# Fitting an antibody Fv to a Pseudomonas STAS domain

The surface this antibody covers is mostly helical, with leucine-rich patches set among polar and charged side chains and loops along its edges. It belongs to a STAS domain-containing protein from Pseudomonas.

Target sequence: MSEIHSREEAGRFIAAVQGELNIYSAAQLKDELLAVLGGHQQLDIDLGGVEDFDSSGVQILLMLKREAQRQGRSLTFTQHAPSVREVLDLLNLVAELGDPLVIPLDAAGDRP

Starting Fv: VH: QVQLQQSGAELVKPGASVKLSCKASGYDFTYYFMNWVRQRPEQGLEWIGWILPYTGVAQYNEKFKGKATLTTDTSSSTAYMQLSRLTSEDSAVYFCARQEVLGYLSYWGQGTLVTVSA VL: DIVMTQSPATLSVTPGDRVSLSCRASQSIRINLHWYQQKSHESPRLLIKYASTLASGIPSRFSGSGSGSDFTLSINSVEPEDVGVYYCQNMGLLTSTFGAGTKLELK

Predicted complex (target, then binder):
């Protein structure tokens, strides 16, 4: 099962994803996350409760990012669960979709 | 009006390499995985791999590692597949197909016939 | 890796027949199963997504059922234009797998 739990914290609106963010939940979560994005000028998507993540999950995150850019809205992904980090690292997407508070393991070059 | 237009048929000799192209139009090329599928004569569909144009990272069916190399040129919205060390077993039609956000392949190219003959 | 097994390999039918094509996965894939039709000299066409959802523009005589590891594509009343090969497909975590196909032909 997959749920989105919204909260406000330190003046930021946060949508937390719980459960699957993968091929099985993609249709539901795509529509719900796009609706949340459309209702807020600023949105953090908390990925800390994501238990299962795959290429469909990646496509949803990329689609949300493009839509936020198209609409001029602020979107950040945060609190990446291990399942999310592993896939993003495999696909070389940490710089684009990674947690802004996490320093990459091989950041010795200090380049993006 | 998503369209995937593939390059023309290839006739090549054993041991050679060939580079096939798949030009995408009608959507944002960088945000969708591009899949490649092989179909040998009188045979079924075999998944070769996919590439994410946004990063250039690819995943391959183990069977095709060392045989196929997937690349993209985002400026021209074109996906490429290079097939190396060709043998008669590589004679097939090769399709590109765009992966939908929901995982299925709704848009297919017309296929490219590769014939490997001495 | 998940293995997709389709049966029968070939099915000979008469127009008007009700037919069923089987696809089995080597482990549970829930409803992550898609069906494609390929007519002679054409690219594959998506028929059914998520085991049972009809793709846009596909005639209602096609239907899909099943979940877990056993799936069925049904054609309620076969028409001559339905001749071709039918493939099932599963998209796994980062990879994809097709079944070997079922060829549907007229007697």

The effects described here are judged at the interface of computationally predicted structures, so neither structures nor outcomes are measured. Binder residues carry H: for the heavy chain or L: for the light, and target residues have no prefix. Numbering runs sequentially along each chain.

At the start, CDR-H1 lies against Ser55, Gln59, Leu62 and Arg66, while CDR-H2 covers Leu62, Leu91, Leu93 and Glu96. CDR-H3 reaches Ala26, Ala27, Ser56, Gln59 and Ile60, and the light chain meets Ile23, Tyr24, Asp54 and Leu90. Each trial mutates the reference, meaning the best design so far.

## Trial 1: H:E100R

As a variant of the reference, H:E100R is a weaker predicted binder. H:Glu100, in CDR-H3, only grazes Gln59, and with arginine there the complex cannot be modelled reliably. So marginal a contact does not explain the loss, though the added length or reversed charge may disturb the loop.

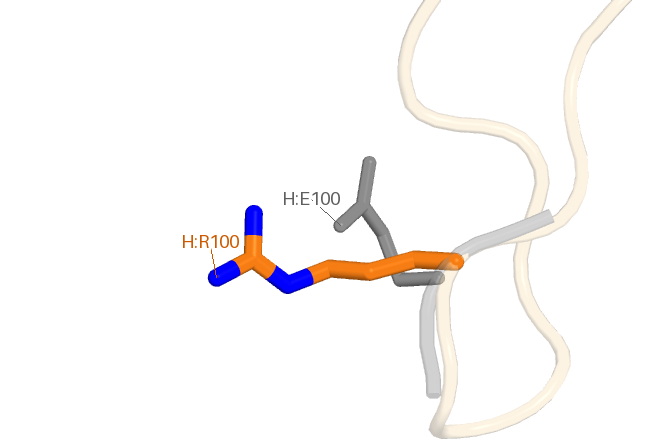
H:E100R has no target residue near enough to draw; in all close-ups the old side chain is gray, the new one orange and target residues blue. Only one of the repeated predictions is pictured each time, with dashes for its possible hydrogen bonds; the text follows the consensus of the predictions, so the two can differ.

## Trial 2: H:L52D

The H:L52D mutation decreases the binder's predicted affinity. H:Leu52, in CDR-H2, rests on Leu62 and Leu93, whereas the aspartate variant finds no dependable binding position. Burying a carboxylate against leucines costs it its water and supplies no partner, which probably accounts for the result.

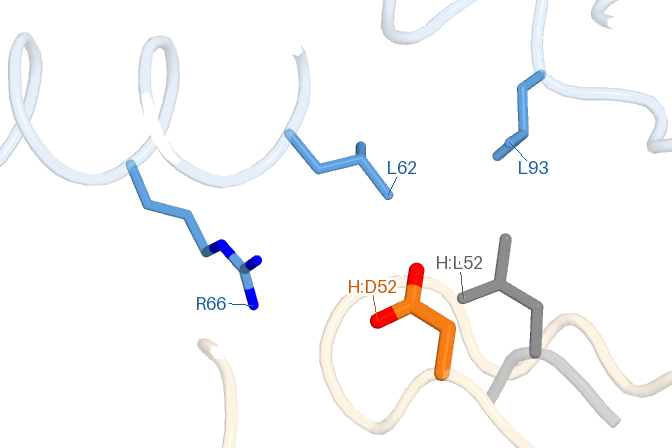
H:L52D with target Leu62, Arg66 and Leu93.

## Trial 3: H:Y31L

Swapped into the reference, H:Y31L boosts predicted binding and is carried forward. Tyrosine at this CDR-H1 position contacts Leu62 and Arg66; leucine keeps both and adds Met63. Nearby, H:Thr30 gains a hydrogen bond to Arg66 and H:Tyr32 meets Met63, while H:Asp28 stops packing against Arg66 and H:Gln99 loses its hydrogen bond to Gln59. A smaller nonpolar side chain may let the loop settle better against this helix.

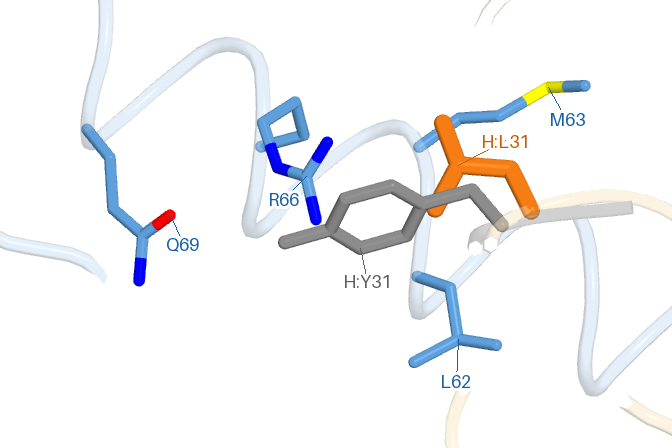
H:Y31L with target Leu62, Met63, Arg66 and Gln69.

## Trial 4: H:T55P

The H:T55P mutation seems to do essentially nothing to predicted binding, so threonine stays. In CDR-H2, H:Thr55 hydrogen-bonds to the Leu91 backbone and touches Leu93. Proline cannot donate that bond, but lies against Leu93 and Glu96. H:Val57 also gains Leu93, while H:Phe33 loses Leu91 and H:Tyr54 loses Leu62. The gains and losses apparently balance.

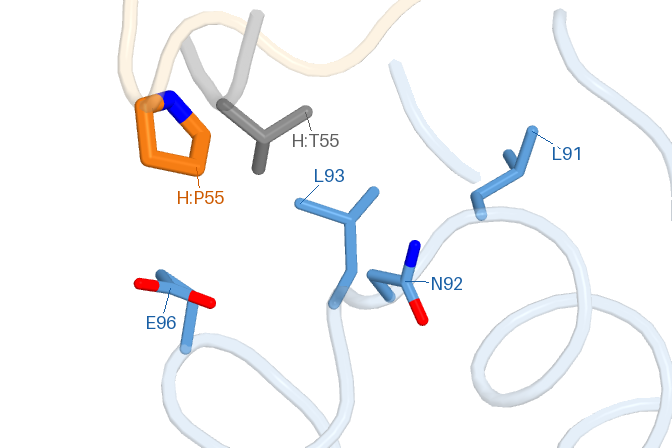
H:T55P with target Leu91, Asn92, Leu93 and Glu96.

## Trial 5: H:Y54L, H:V101Y and L:L93F

In this model, H:Y54L, H:V101Y and L:L93F together leave the binder better at binding, and all three enter the reference.

In CDR-H2, H:Leu54 retains Leu62 and Glu96 but gives up the tyrosine's contact with Leu93 and its hydrogen bond to Glu96. In CDR-H3, H:Tyr101 keeps the valine's backbone hydrogen bond to Ser56 and its contacts with Gln59 and Met63, exchanging Ile60 for Lys30. In CDR-L3, L:Phe93 adds Leu90 to the leucine's Asp54 and Val87. Elsewhere, H:Gln99 gains a backbone hydrogen bond to Gln59, while H:Thr30, H:Leu31 and H:Leu52 let go of Arg66, Met63 and Leu62, respectively. The new rings plausibly cover more surface, but no single mutation can be credited.

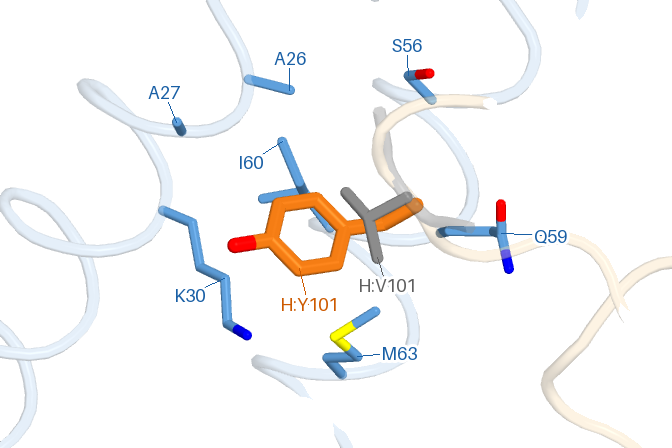
H:V101Y with target Ala26, Ala27, Lys30, Ser56, Gln59, Ile60 and Met63.

## Trial 6: H:Y32W

H:Y32W makes a stronger predicted binder and becomes the reference. H:Tyr32, in CDR-H1, brushes Gln59 and Met63, and tryptophan only brushes Gln59. L:Ile29 gains a backbone hydrogen bond to Tyr24 as H:Gln99 loses its own to Gln59. These contacts offer no clear explanation for the gain.

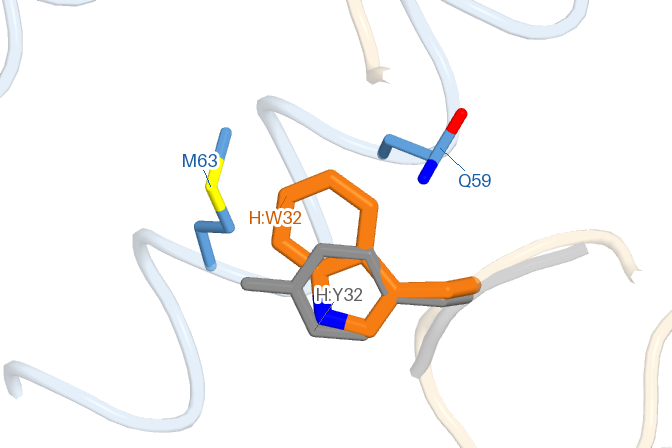
H:Y32W with target Gln59 and Met63.

## Trial 7: H:V57L

Within the binder, H:V57L sharply decreases predicted affinity. H:Val57, in CDR-H2, sits on Leu91, and leucine reaches Asn92 as well. L:Ile31 gains Tyr24 and L:Leu94 gains Leu91, but H:Thr55 loses both Asn92 and its hydrogen bond to the Leu91 backbone, and H:Leu31 loses Leu62. Since proline dispenses with that bond at no evident cost, the likelier problem is a longer side chain pushing the loop out of place.

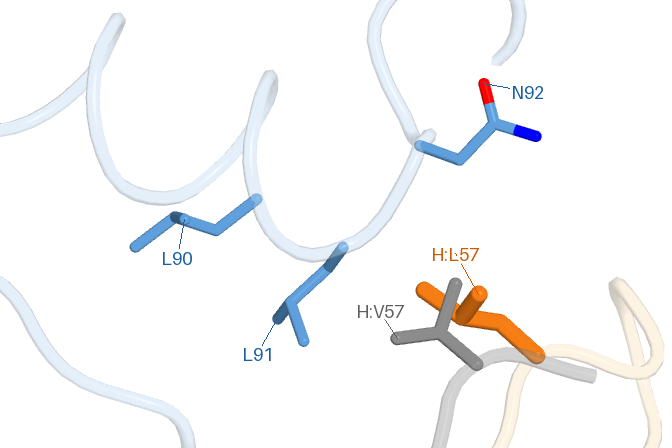
H:V57L with target Leu90, Leu91 and Asn92.

## Trial 8: H:L54S, L:I31V and L:M91I

Introduced together, H:L54S, L:I31V and L:M91I severely impair predicted binding. H:Leu54 leans on Leu62 and Glu96, while serine holds no lasting contact. L:Val31 in CDR-L1 and L:Ile91 in CDR-L3 skim Tyr24 and Ile23, respectively, just as their predecessors do. Lost packing at H:54 is the visible suspect, although the light-chain mutations may contribute.

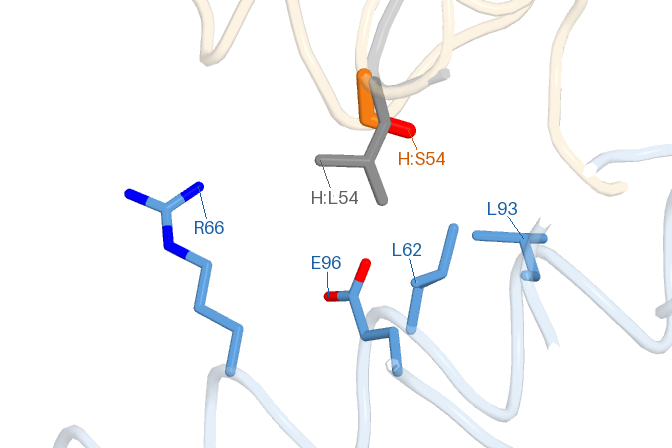
H:L54S with target Leu62, Arg66, Leu93 and Glu96.

## Trial 9: H:G103L

H:G103L seems to help predicted binding and joins the reference. H:Gly103, in CDR-H3, hardly reaches Ile23 and Ser56, whereas leucine packs against both. It probably fills space that glycine leaves empty, with Ile23 as a suitably nonpolar partner. The gain comes even though H:Leu102 loses its packing on Ala26 and Ala27, and L:Ile29 its hydrogen bond to Tyr24.

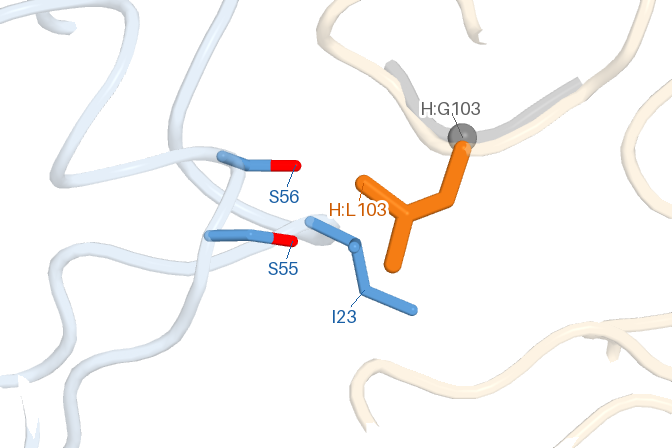
H:G103L with target Ile23, Ser55 and Ser56.

## Trial 10: L:I31W

In this model, L:I31W appears to leave binding no better or worse, and it is not kept. Isoleucine and tryptophan both rest against Tyr24, so the large ring finds no new partner at this edge. Elsewhere, H:Leu102 regains Ala26 and H:Phe33 loses Gln59.

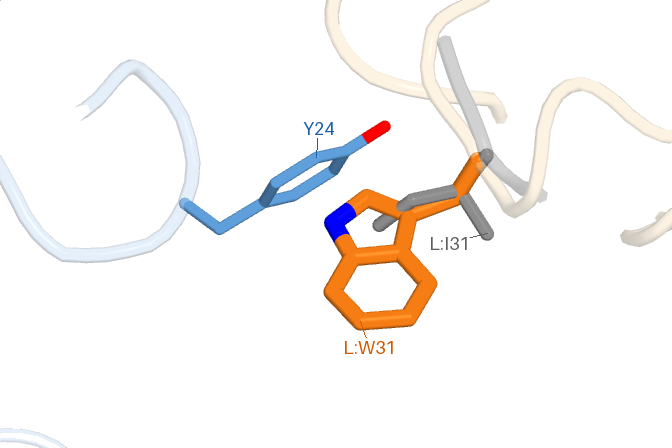
L:I31W with target Tyr24.

## Trial 11: H:Y101A

As a variant of the reference, H:Y101A is a far weaker predicted binder. H:Tyr101 now spans Ala26, Ala27, Lys30, Gln59, Ile60 and Met63. Alanine retains only Gln59 and the backbone hydrogen bond to Ser56. Because that bond survives, the loss points to the ring, which bridges two helices.

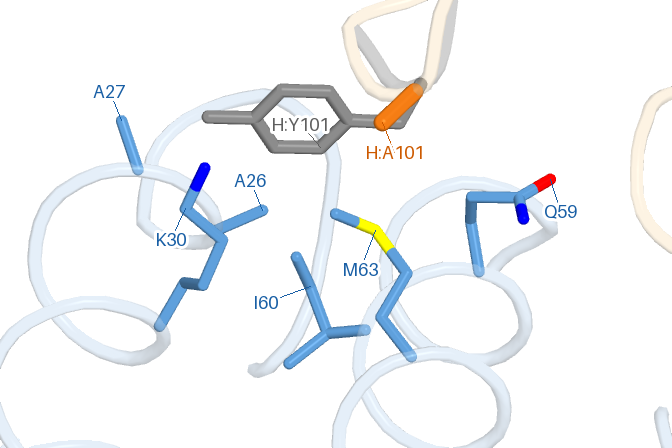
H:Y101A with target Ala26, Ala27, Lys30, Gln59, Ile60 and Met63.

## Trial 12: H:F33L

The H:F33L mutation lowers predicted affinity. H:Phe33, in CDR-H1, lies across Ser55, Gln59 and Leu91, while leucine makes only glancing contact with Ser55. Nonpolar character alone seems insufficient here without the reach and flat face of the ring.

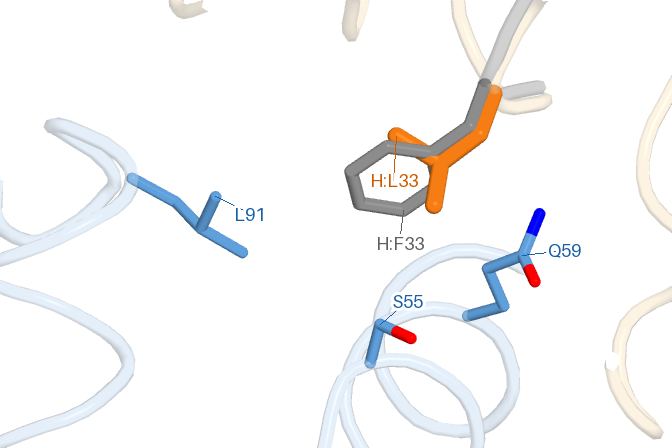
H:F33L with target Ser55, Gln59 and Leu91.

## Trial 13: H:F33G

Swapped into the reference, H:F33G greatly impairs predicted binding. Glycine removes the side chain that meets Ser55, Gln59 and Leu91, and no trustworthy complex emerges. The steeper loss than with leucine is consistent with a larger cavity, perhaps compounded by a floppier backbone.

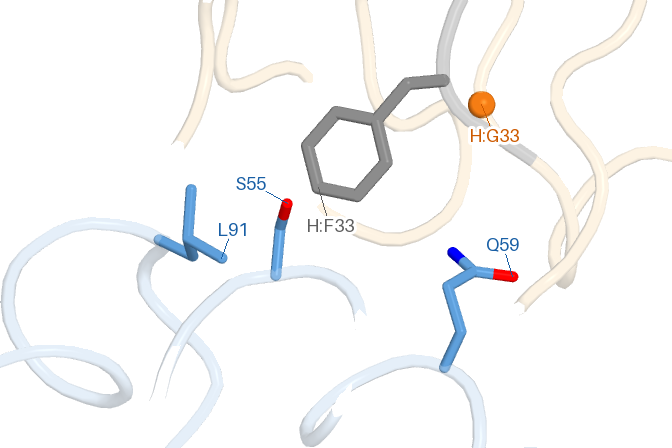
H:F33G with target Ser55, Gln59 and Leu91.

## Trial 14: H:F33Y, H:Y101I and L:F93M

The combination of H:F33Y, H:Y101I and L:F93M seems to hurt predicted binding badly. H:Tyr33 keeps Ser55 and Gln59 but loses Leu91. H:Ile101 keeps Gln59, Met63 and the backbone bond to Ser56, but misses Ala26, Ala27, Lys30 and Ile60. L:Met93 holds Asp54, Ser55 and Val87 without reaching Leu90 or Leu91. L:Leu94 picks up Leu90, while H:Thr55 loses Asn92 and its hydrogen bond to Leu91. Each mutated site sheds packing, so the blame cannot be apportioned.

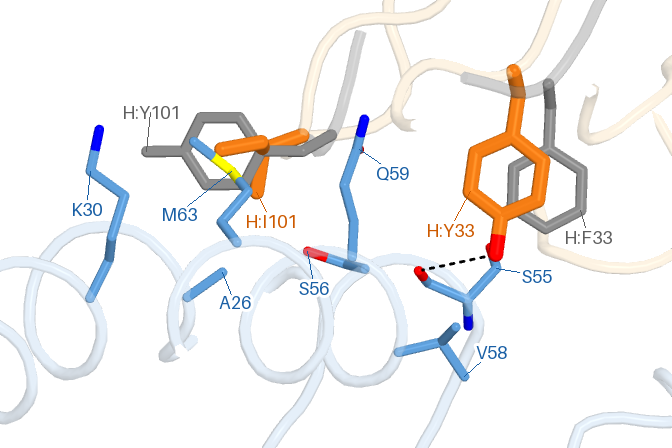
H:Y101I and H:F33Y with target Ala26, Lys30, Ser55, Ser56, Val58, Gln59 and Met63.

## Trial 15: H:L31P

In this model, H:L31P appears to bind about as well as the reference, which keeps leucine. Both residues make a backbone hydrogen bond to Gln59 and touch Arg66, but proline lacks the Leu62 contact. Packing against Gln59 passes from H:Phe33 to H:Trp32. That leucine and proline perform alike suggests a compact nonpolar residue is enough here.

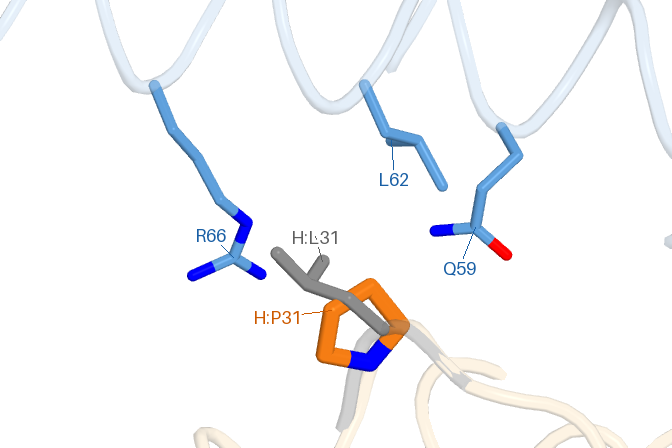
H:L31P with target Gln59, Leu62 and Arg66.

## Trial 16: H:W32Q, H:T55F and L:I31S

The variant carrying H:W32Q, H:T55F and L:I31S is a much weaker predicted binder. In the reference, H:Trp32 now rests on Met63, H:Thr55 bonds to the Leu91 backbone and touches Asn92 and Leu93, and L:Ile31 meets Tyr24. The variant cannot be placed on the target with confidence. Lost nonpolar surface at H:32 or L:31, or crowding at H:55, could each be responsible.

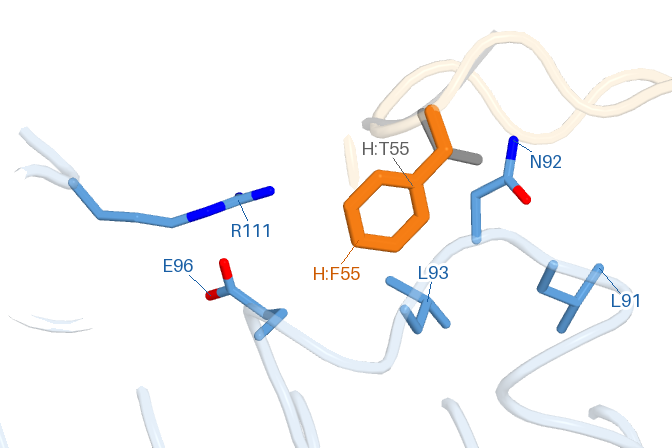
H:T55F, laid onto the reference's pose, with target Leu91, Asn92, Leu93, Glu96 and Arg111.

## Trial 17: H:E100N

H:E100N does not appreciably alter predicted affinity and is not adopted. Glutamate grazes Gln59, and asparagine has no persistent target contact. H:Trp32 shifts from Met63 to Gln59, which H:Phe33 loses. The negative charge thus looks dispensable, suggesting that the trouble in trial 1 comes from arginine's own size or charge.

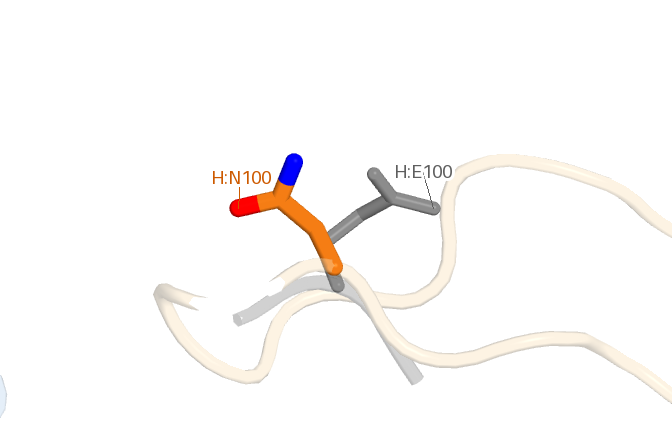
H:E100N has no target residue near enough to draw.

## Trial 18: H:L102D

Placed in the reference, H:L102D impairs predicted binding. H:Leu102, in CDR-H3, lightly touches Ile23, Ala26, Ala27 and Ser56. Aspartate just brushes Ser56, and H:Trp32 loses Met63. Even a loosely packed position may be a poor home for a charge when its surroundings are largely nonpolar.

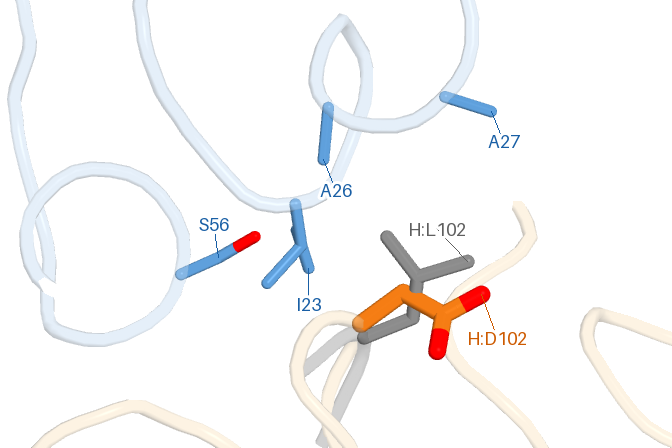
H:L102D with target Ile23, Ala26, Ala27 and Ser56.

## The final design

The best design overall is the reference from trial 9, carrying H:Y31L, H:Y32W, H:Y54L, H:V101Y, H:G103L and L:L93F. Its interface is modelled confidently, and it is predicted to bind far better than the start.

Final Fv: VH: QVQLQQSGAELVKPGASVKLSCKASGYDFTLWFMNWVRQRPEQGLEWIGWILPLTGVAQYNEKFKGKATLTTDTSSSTAYMQLSRLTSEDSAVYFCARQEYLLYLSYWGQGTLVTVSA VL: DIVMTQSPATLSVTPGDRVSLSCRASQSIRINLHWYQQKSHESPRLLIKYASTLASGIPSRFSGSGSGSDFTLSINSVEPEDVGVYYCQNMGFLTSTFGAGTKLELK

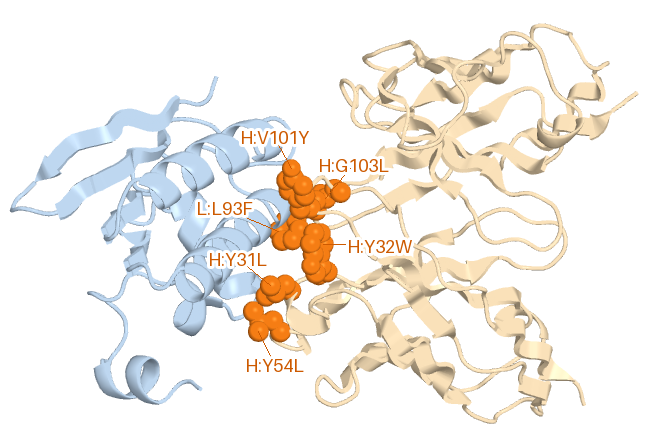
The whole final complex, with the target pale blue, the binder pale orange and side chains that differ from the start as orange spheres.

## What this target wants from a binder

The predictions favor broad nonpolar packing built around aromatic rings. The best-supported anchors are H:Tyr101, reaching from Ala26 and Lys30 to Ile60 and Met63, and H:Phe33, over Ser55, Gln59 and Leu91. L:Phe93 against Val87, Leu90 and Leu91 and H:Leu54 against Leu62, Leu93 and Glu96 also belong to the favored design, though neither is tested alone.

Around them, the predictions favor leucine at H:52 against Leu93 and at H:103 against Ile23, leucine or proline at H:31, tryptophan at H:32 and valine at H:57. There is latitude for proline at H:55, asparagine at H:100 and tryptophan at L:31. They argue against shrinking H:Phe33 or H:Tyr101, lengthening H:Val57 to leucine, placing arginine at H:100, or setting aspartate against the nonpolar surface at H:52 or H:102.